# Designing a nanobody against holo-[acyl-carrier-protein] synthase

The target is holo-[acyl-carrier-protein] synthase from a Gammaproteobacteria bacterium.

Target sequence: MKILGTGIDIVEISRIAKSYERFSENFASKILHDDELIELKNSIDKVSFLAKRFAVKEAFSKALGTGIRDNVHWCKMYVRHDEKGKPILKFTDEFAQEILAEKLDVHISISDEKKYVVAQALIIEKAT

Starting nanobody, numbered sequentially along the chain: QVQLQESGGGLVQPGGSLRLSCAASGSVSSILGMGWYRQVPGKERELVATIFTDGKIEFADSARGRFTISRGNAKNTVYLQMNNLKPEDTAVYYCWSETIYFHDPETWGQGTQVTVSS

Predicted structure:
Amino acid sequence: MKILGTGIDIVEISRIAKSYERFSENFASKILHDDELIELKNSIDKVSFLAKRFAVKEAFSKALGTGIRDNVHWCKMYVRHDEKGKPILKFTDEFAQEILAEKLDVHISISDEKKYVVAQALIIEKAT
Amino acid sequence: QVQLQESGGGLVQPGGSLRLSCAASGSVSSILGMGWYRQVPGKERELVATIFTDGKIEFADSARGRFTISRGNAKNTVYLQMNNLKPEDTAVYYCWSETIYFHDPETWGQGTQVTVSS
């Protein structure tokens, strides 16, 4: 089992708040998958929701290191939670096929406090 | 990363018109807004006009009524139509963009000279 990359990102929630205030749905739609946009509409704390998704997608982009770091790919990934509440990063469409073809196994962790969100991504090679 | 390329500057007589173009390339889907700033030597850059991807437009008071900002059909190109130009409009005009990426949110073009003199 081989570690292919790691990434971490820290996001000041107030910076997300400022961008959401200024750009509203224009900002959210460039970060979120369509399913996550629906979740955002139903979220009580929209800024915290956005901060967590931004941090995770940035951490993953850093872990990948090349080629798949623009916001088009961010809109093709989303966070689900398993039955125990563990966050899982999922991919759709042609991006999901790229992840499968590269044999990537992606693990994420998200933590937050009042002012900050921290996210980590670990990318490992799937066993053949 | 976004890259910006300006064109359309030049020398024009007072009362004349110029149209500036700015083409964005690279990570263009991340752009939240594009626009124009200008700089006279020895002064700070000042806003001229901004157009956001949702269609919202902001103008400096000095540009209102004489200048128009618009986007091309592909939405990667922004135009500044400057009419009734005055000598005080002489400056270097910079294309500007803002993206979703907080660690490097702004991109600037190289600038294009506009000179208004008889």
């Amino acid at each position: 089992m081989k570690i292919l990359g790691t990434g971490i990102d820290i996001v000041e929630i107030s910076r997300i708040a400022k961008s959401y205030e200024r750009f509203s749905e224009n900002f959210a739609s460039k970060i979120l998958h369509d399913d996550e946009l629906i979740e955002l509409k139903n979220s009580i704390d929209k800024v915290s929701f956005l901060a967590k998704r931004f941090a995770v997608k940035e951490a993953f982009s850093k872990a990948l290191g090349t080629g798949i770091r623009d916001n088009v790919h961010w809109c093709k990934m989303y966070v689900r939670h398993d039955e125990k509440g563990k966050p899982i990063l999922k991919f759709t469409d042609e991006f999901a096929q790229e992840i499968l073809a590269e044999k990537l196994d992606v693990h994420i962790s998200i933590s937050d406090e009042k002012k900050y969100v921290v996210a980590q991504a670990l990318i490992i090679e799937k066993a053949t | 990363q976004v890259q910006l390329q300006e064109s359309g500057g030049g020398l024009v007589q007072p009362g004349g018109s110029l149209r500036l173009s700015c083409a964005a390339s690279g990570s263009v889907s991340s752009i939240l807004g594009m626009g124009w700033y200008r700089q006279v030597p020895g002064k700070e850059r000042e806003l001229v006009a901004t157009i956001f991807t949702d269609g919202k437009i902001e103008f400096a008071d000095s540009a209102r009524g004489r200048f128009t900002i618009s986007r091309g059909n592909a939405k990667n190109t922004v135009y500044l139509q400057m009419n009734n130009l005055k000598p005080e409009d002489t400056a270097v005009y910079y294309c500007w963009s803002e993206t979703i990426y907080f660690h490097d949110p702004e991109t600037w073009g190289q600038g294009t000279q506009v000179t208004v003199s008889s």

Nothing here was measured: all structures and effects on binding are computed predictions.

## The helical face and its neighbouring loop

Problem: The binder's Val28, in CDR1, has no steady target contact, while Phe52, in CDR2, rests against the target's Phe23. What do V28I and F52Q do together?

Solution: The modelled interaction gets much stronger, and this variant becomes the working design. Gln52 still meets Phe23 and adds a hydrogen bond to the backbone of the target's Arg22, which the binder's Trp96 now touches. Ile28 makes no steady contact, so the glutamine amide is the likelier cause, though neither replacement is tested alone.

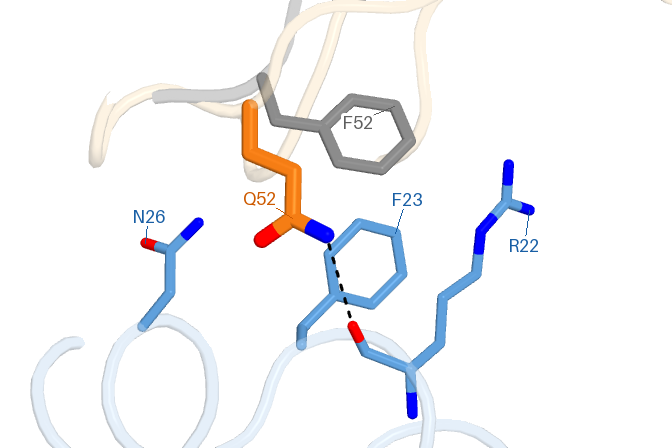
F52Q beside the target's Arg22, Phe23 and Asn26, with the old side chain gray, the new one orange and target residues blue. Here and below, any dashes link polar atoms that lie close in one sampled model; a bond that most other predictions lack is treated as absent in the text.

Problem: Leu32, in the binder's CDR1, lies against the target's Phe23, Asn26, Phe27 and Lys30, with a backbone hydrogen bond to Asn26. How does L32E fare?

Solution: The predicted effect is strongly negative, and no reliable binding arrangement emerges. Burying a carboxylate beside two aromatic rings is probably too costly, even with a lysine nearby.

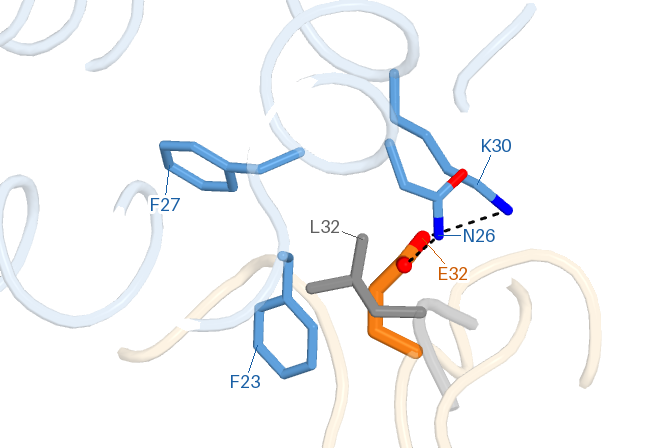
L32E with the target's Phe23, Asn26, Phe27 and Lys30.

Problem: In CDR3, Glu98 forms a salt bridge with the target's Arg22 and touches Phe23. Ile100 contacts the target's Phe27, Lys30, Ile31, Asn71 and Trp74, while Asp104 has no steady partner. What follows from E98A, I100V and D104E?

Solution: The modelled interaction gets stronger, and all three replacements enter the working design. Ala98 keeps Phe23 without the salt bridge, Val100 keeps Phe27, Lys30 and Ile31, and Glu104 stays free. The binder's Tyr101 gains packing against the target's Asp70 and Asn71. Smaller side chains may let CDR3 settle better, but their contributions cannot be separated.

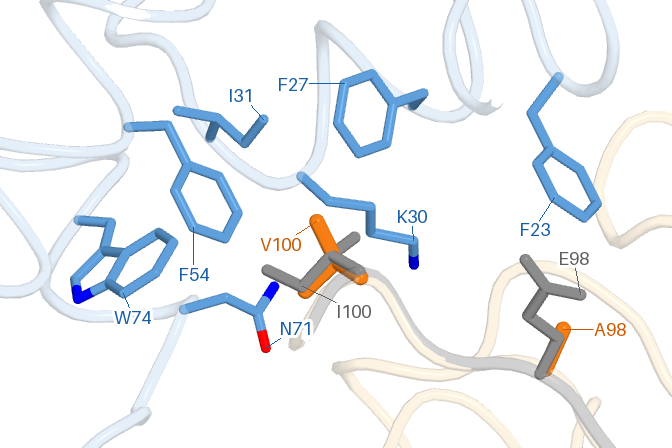
I100V and E98A near the target's Phe23, Phe27, Lys30 and Ile31.

Problem: The binder's Pro105, in CDR3, only grazes the target's Arg15. What does P105W change?

Solution: The predicted effect is roughly neutral, so Pro105 stays. Tryptophan lies against the target's Arg15 and Phe54, but the binder shifts, and its Ser29 and Ser30 lose hydrogen bonds to Asn71. Gains and losses may cancel.

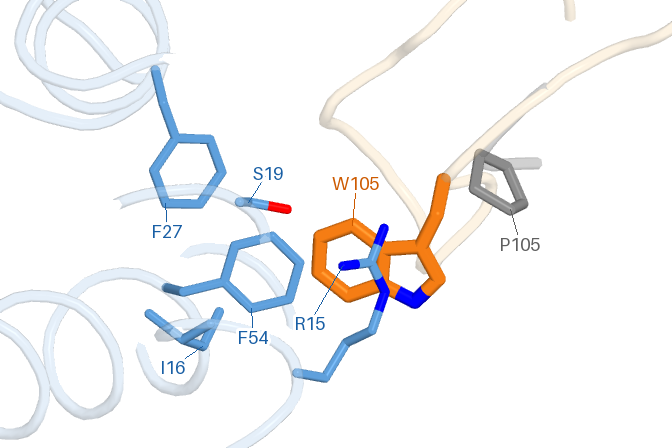
W105 in the P105W variant, near the target's Arg15 and Phe54.

Problem: The binder's Leu32 and Val100 both touch the target's Phe27 and Lys30. What happens with L32N and V100L?

Solution: A far weaker interaction is predicted, with no dependable placement of the binder. Asparagine probably covers the aromatic patch poorly, and leucine branches differently from valine, so either could contribute.

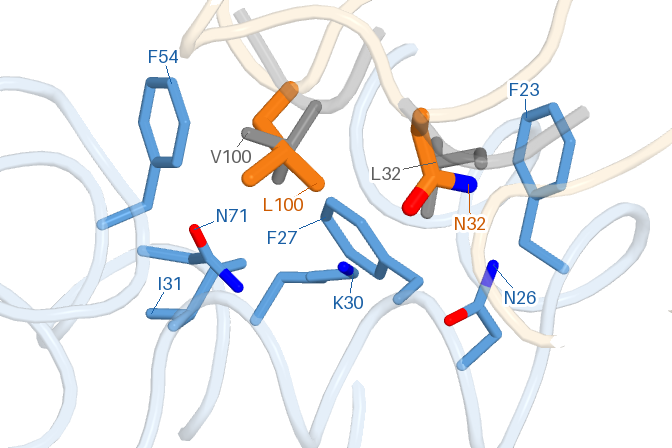
L32N and V100L by the target's Phe23, Phe27, Lys30 and Ile31.

Problem: Ser30, in CDR1, hydrogen-bonds through its backbone to the target's Asn71. Thr50, in CDR2, brushes Arg22, and Val100 sits against Phe27, Lys30 and Ile31. How do S30Y, T50W and V100M perform?

Solution: The modelled interaction weakens sharply. Tyr30 only skims the target's Asp70 and Trp74, Trp50 lies on Arg22, and Met100 trades Ile31 for Trp74. The binder's Ser29 and Tyr101 lose hydrogen bonds to Asn71 and Arg69, respectively, suggesting that the combined bulk disturbs the fit along this target loop.

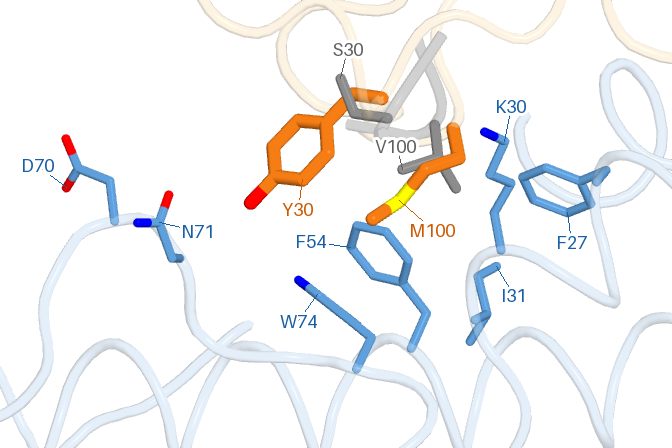
V100M and S30Y near the target's Phe27, Lys30, Asp70, Asn71 and Trp74.

## CDR3 contacts and the Phe23 patch

Problem: The binder's Phe102 contacts the target's Arg15, Ile16 and Phe54, with a backbone hydrogen bond to Arg15. What is the effect of F102G?

Solution: The predicted effect is negative. Glycine keeps the hydrogen bond but loses the packing, and a new bond from the binder's His103 to the target's Asp9 does not compensate. This nonpolar site probably needs a side chain to fill it.

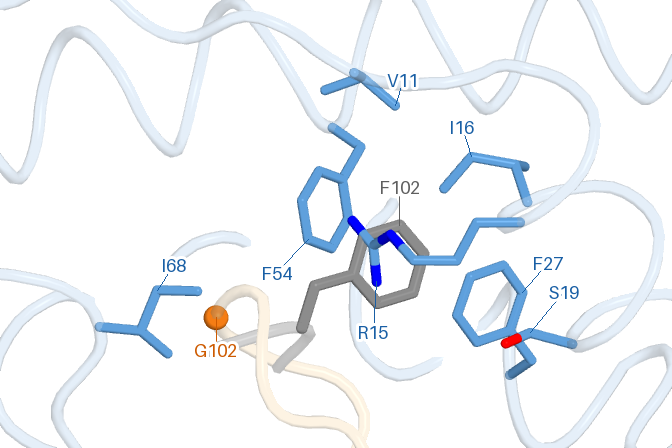
F102G with the target's Arg15, Ile16 and Phe54.

Problem: The binder's Leu32 nestles among the target's Phe23, Asn26, Phe27 and Lys30. What does L32W do there?

Solution: The modelled interaction becomes much weaker, and the complex cannot be placed with confidence. Tryptophan is hydrophobic too, so its size or flat shape is the likely difficulty.

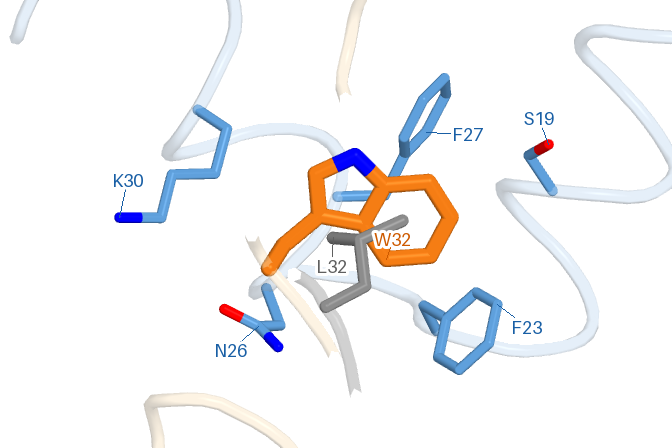
L32W among the target's Phe23, Asn26, Phe27 and Lys30.

Problem: In CDR2, Thr50 and Asp54 lightly touch the target's Arg22 and Asn26, respectively. Gln52 bonds to the Arg22 backbone and meets Phe23. What comes of T50S, Q52R and D54N?

Solution: The variant has a large negative predicted effect. Ser50 and Asn54 have no steady contacts. Arg52 retains both glutamine contacts but brings its positive charge close to Arg22. Repulsion is plausible, although the other replacements may share responsibility.

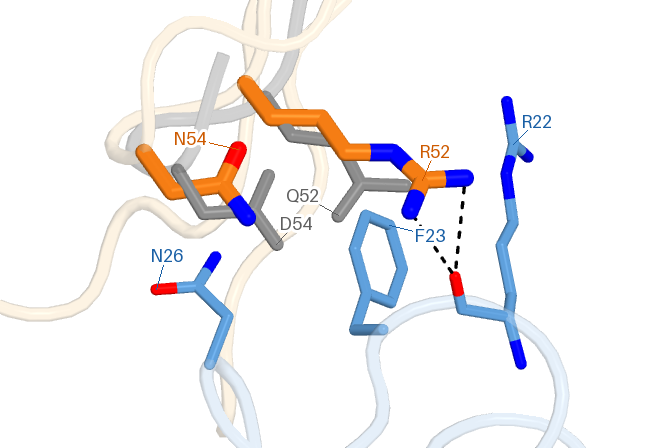
Q52R and D54N beside the target's Arg22, Phe23 and Asn26.

Problem: The binder's Tyr101 hydrogen-bonds to the backbone of the target's Arg69, Asp70 and Asn71, and lies against all three and Trp74. How does Y101L compare?

Solution: The modelled interaction is about unchanged, and Tyr101 is retained. Leucine touches only Asp70. Elsewhere, the binder's Ile31 gains a backbone bond to the target's Lys30, while the binder's Glu58 loses a salt bridge to Arg22. These contacts do not explain why the cost is so small.

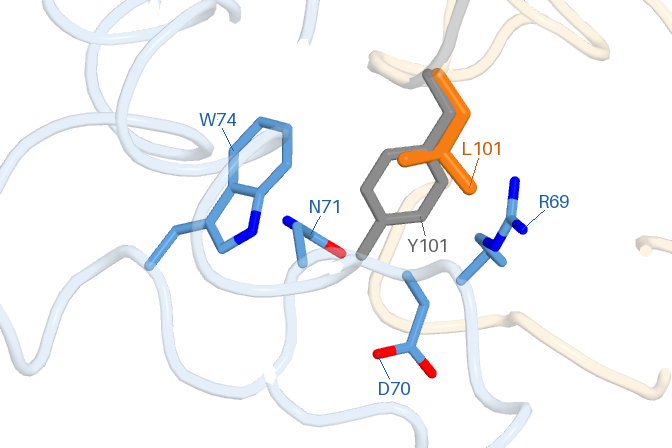
Y101L at the target's Arg69, Asp70, Asn71 and Trp74.

Problem: The binder's Thr50 grazes the target's Arg22, and Val100 rests on the target's Phe27, Lys30 and Ile31. What do T50Q and V100E bring?

Solution: The predicted effect is heavily negative, with no trustworthy binding position. A charge against phenylalanine and isoleucine is the likelier problem, but Gln50 cannot be ruled out.

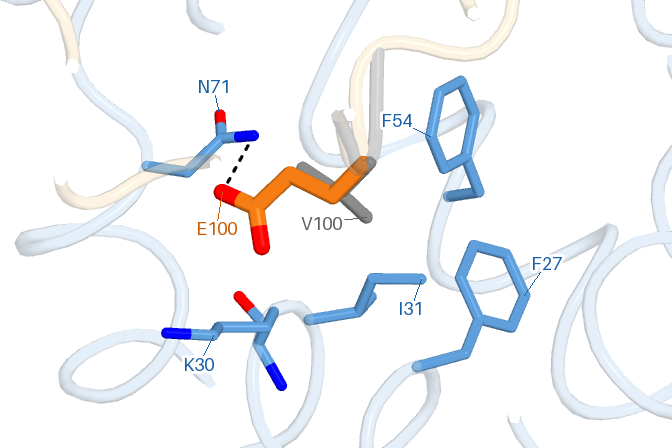
V100E near the target's Phe27, Lys30 and Ile31.

Problem: The binder's Leu32 covers the target's Phe23 and Phe27, Asp54 brushes Asn26, and Glu58, in CDR2, pairs with Arg22. What results from L32N, D54G and E58L?

Solution: The modelled interaction is far weaker, and the binder's placement is uncertain. The variant removes both a hydrophobic side chain and a salt-bridging charge, and either loss could matter.

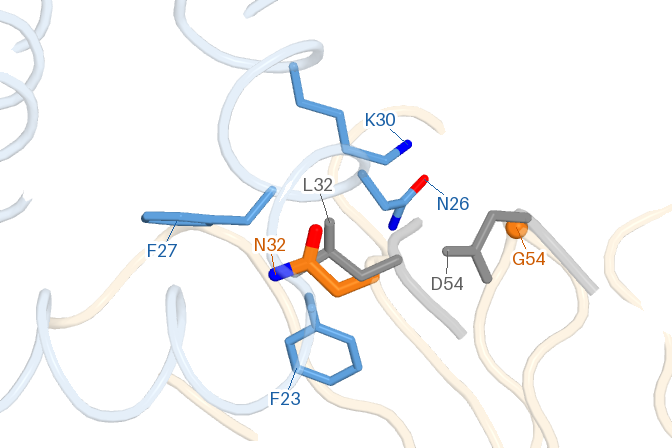
L32N and D54G by the target's Phe23, Asn26, Phe27 and Lys30.

## The Arg15 site and surrounding contacts

Problem: The binder's Ile31, in CDR1, just reaches the target's Lys30, while Phe102 lies against Arg15, Ile16 and Phe54. How do I31W and F102Y fare?

Solution: The predicted effect is negative. Trp31 still only grazes Lys30. Tyr102 reaches the target's Val11 and bonds to the Glu12 backbone but leaves Ile16. The binder's Ser29 and Ser30 lose backbone bonds to Lys30 and Asn71, so either larger residue may be unsettling the fit.

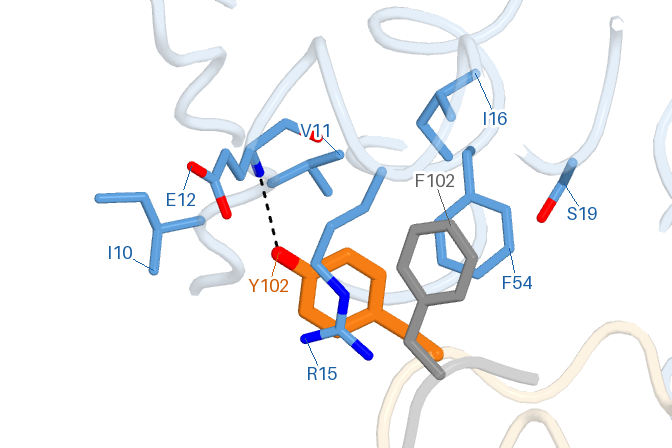
F102Y with the target's Val11, Glu12, Arg15, Ile16 and Phe54.

Problem: The binder's Leu32 touches the target's Phe23 and Phe27, Trp96 in CDR3 lies on Arg22, and Tyr101 engages the loop from Arg69 to Trp74. What happens with L32Y, W96S and Y101N?

Solution: The modelled interaction weakens greatly, leaving no credible arrangement. Tyr32 may fit badly, as tryptophan seems to, but two aromatic side chains also disappear, so the cause is unresolved.

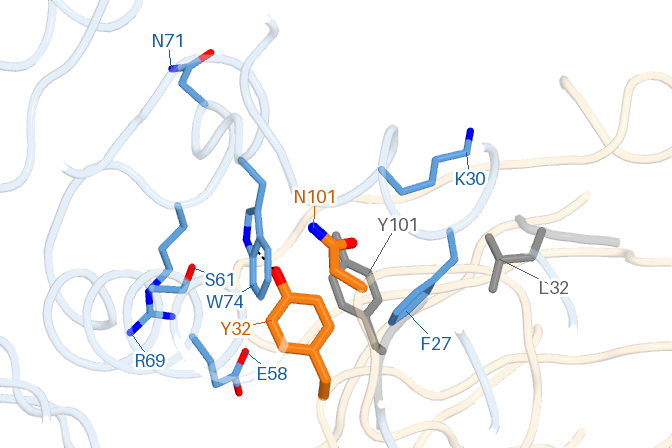
Y101N and L32Y near the target's Phe27, Lys30, Arg69, Asn71 and Trp74.

Problem: The binder's Phe102 sits against the target's Arg15, Ile16 and Phe54, its backbone bonded to Arg15. What does F102V do?

Solution: The modelled interaction gets stronger, and Val102 joins the working design. Valine loses the backbone bond but keeps all three packing partners and adds Phe27. The binder's His103 now bonds to the target's Asp9, and Ser27 to the Arg69 backbone. Glycine also permits the Asp9 bond, so valine's advantage probably lies in making room while still filling the site.

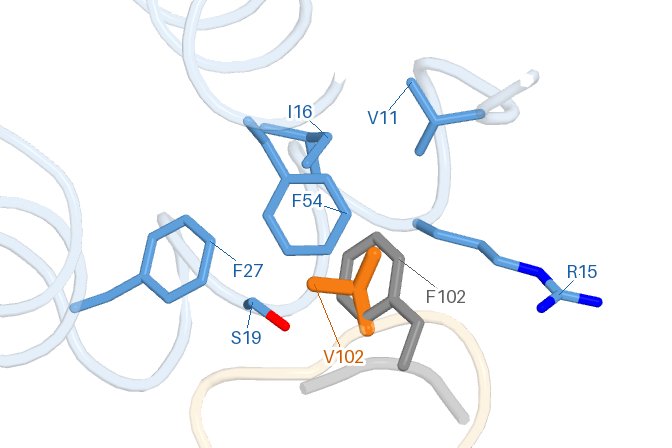
F102V among the target's Arg15, Ile16, Phe27 and Phe54.

Problem: The binder's Ser30 skims the target's Lys30 and Asn71, and the binder's Glu58 pairs with Arg22. His103 bonds to Asp9 and Arg15 and touches Val11 and Phe54. What follows from S30N, E58Q and H103D?

Solution: The predicted effect is strongly negative. Asn30 merely brushes the target's Trp74, Gln58 has no steady partner, and Asp103 only grazes Arg15. The binder's Glu106 takes over pairing with Arg22, but Gln52 loses its bond there. Aspartate probably suits the acidic Asp9 poorly, though no replacement is isolated.

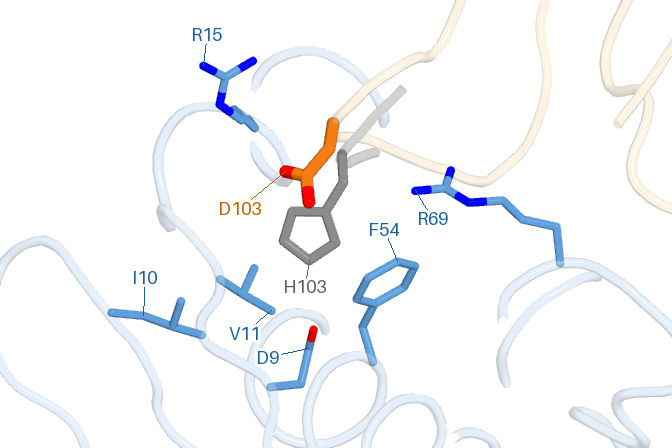
H103D near the target's Asp9, Val11, Arg15 and Phe54.

## What the target wants from a binder

The best design carries V28I, F52Q, E98A, I100V, F102V and D104E. Its modelled interaction is much stronger than the starting nanobody's, and its interface is confidently predicted.

Final sequence: QVQLQESGGGLVQPGGSLRLSCAASGSISSILGMGWYRQVPGKERELVATIQTDGKIEFADSARGRFTISRGNAKNTVYLQMNNLKPEDTAVYYCWSATVYVHEPETWGQGTQVTVSS

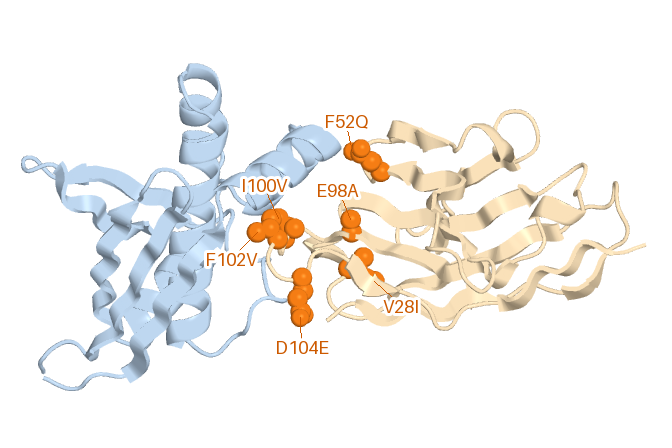
The final complex, with the target pale blue, the binder pale orange and side chains that differ from the start as orange spheres.

The predictions favor compact hydrophobic side chains on the target's helical face: Leu32 against Phe23 and Phe27, Val100 against Phe27 and Ile31, and Val102 against Ile16 and Phe54. Ala98 also meets Phe23. The evidence is clearest at binder positions 32 and 102, where replacements are tested alone.

Around this core, the favored design places the binder's Gln52, Glu58 and Trp96 at the target's Arg22, Thr53 at Asn26, and His103 at Asp9. The binder's Ser27, Ser29 and Tyr101 hydrogen-bond to the loop holding Arg69 and Asn71, although leucine does about as well at position 101.

The predictions argue against glutamate or tryptophan at binder position 32 and glycine at 102. Less certainly, they discourage acids at 100 and 103, arginine at 52, and bulky additions around the rim.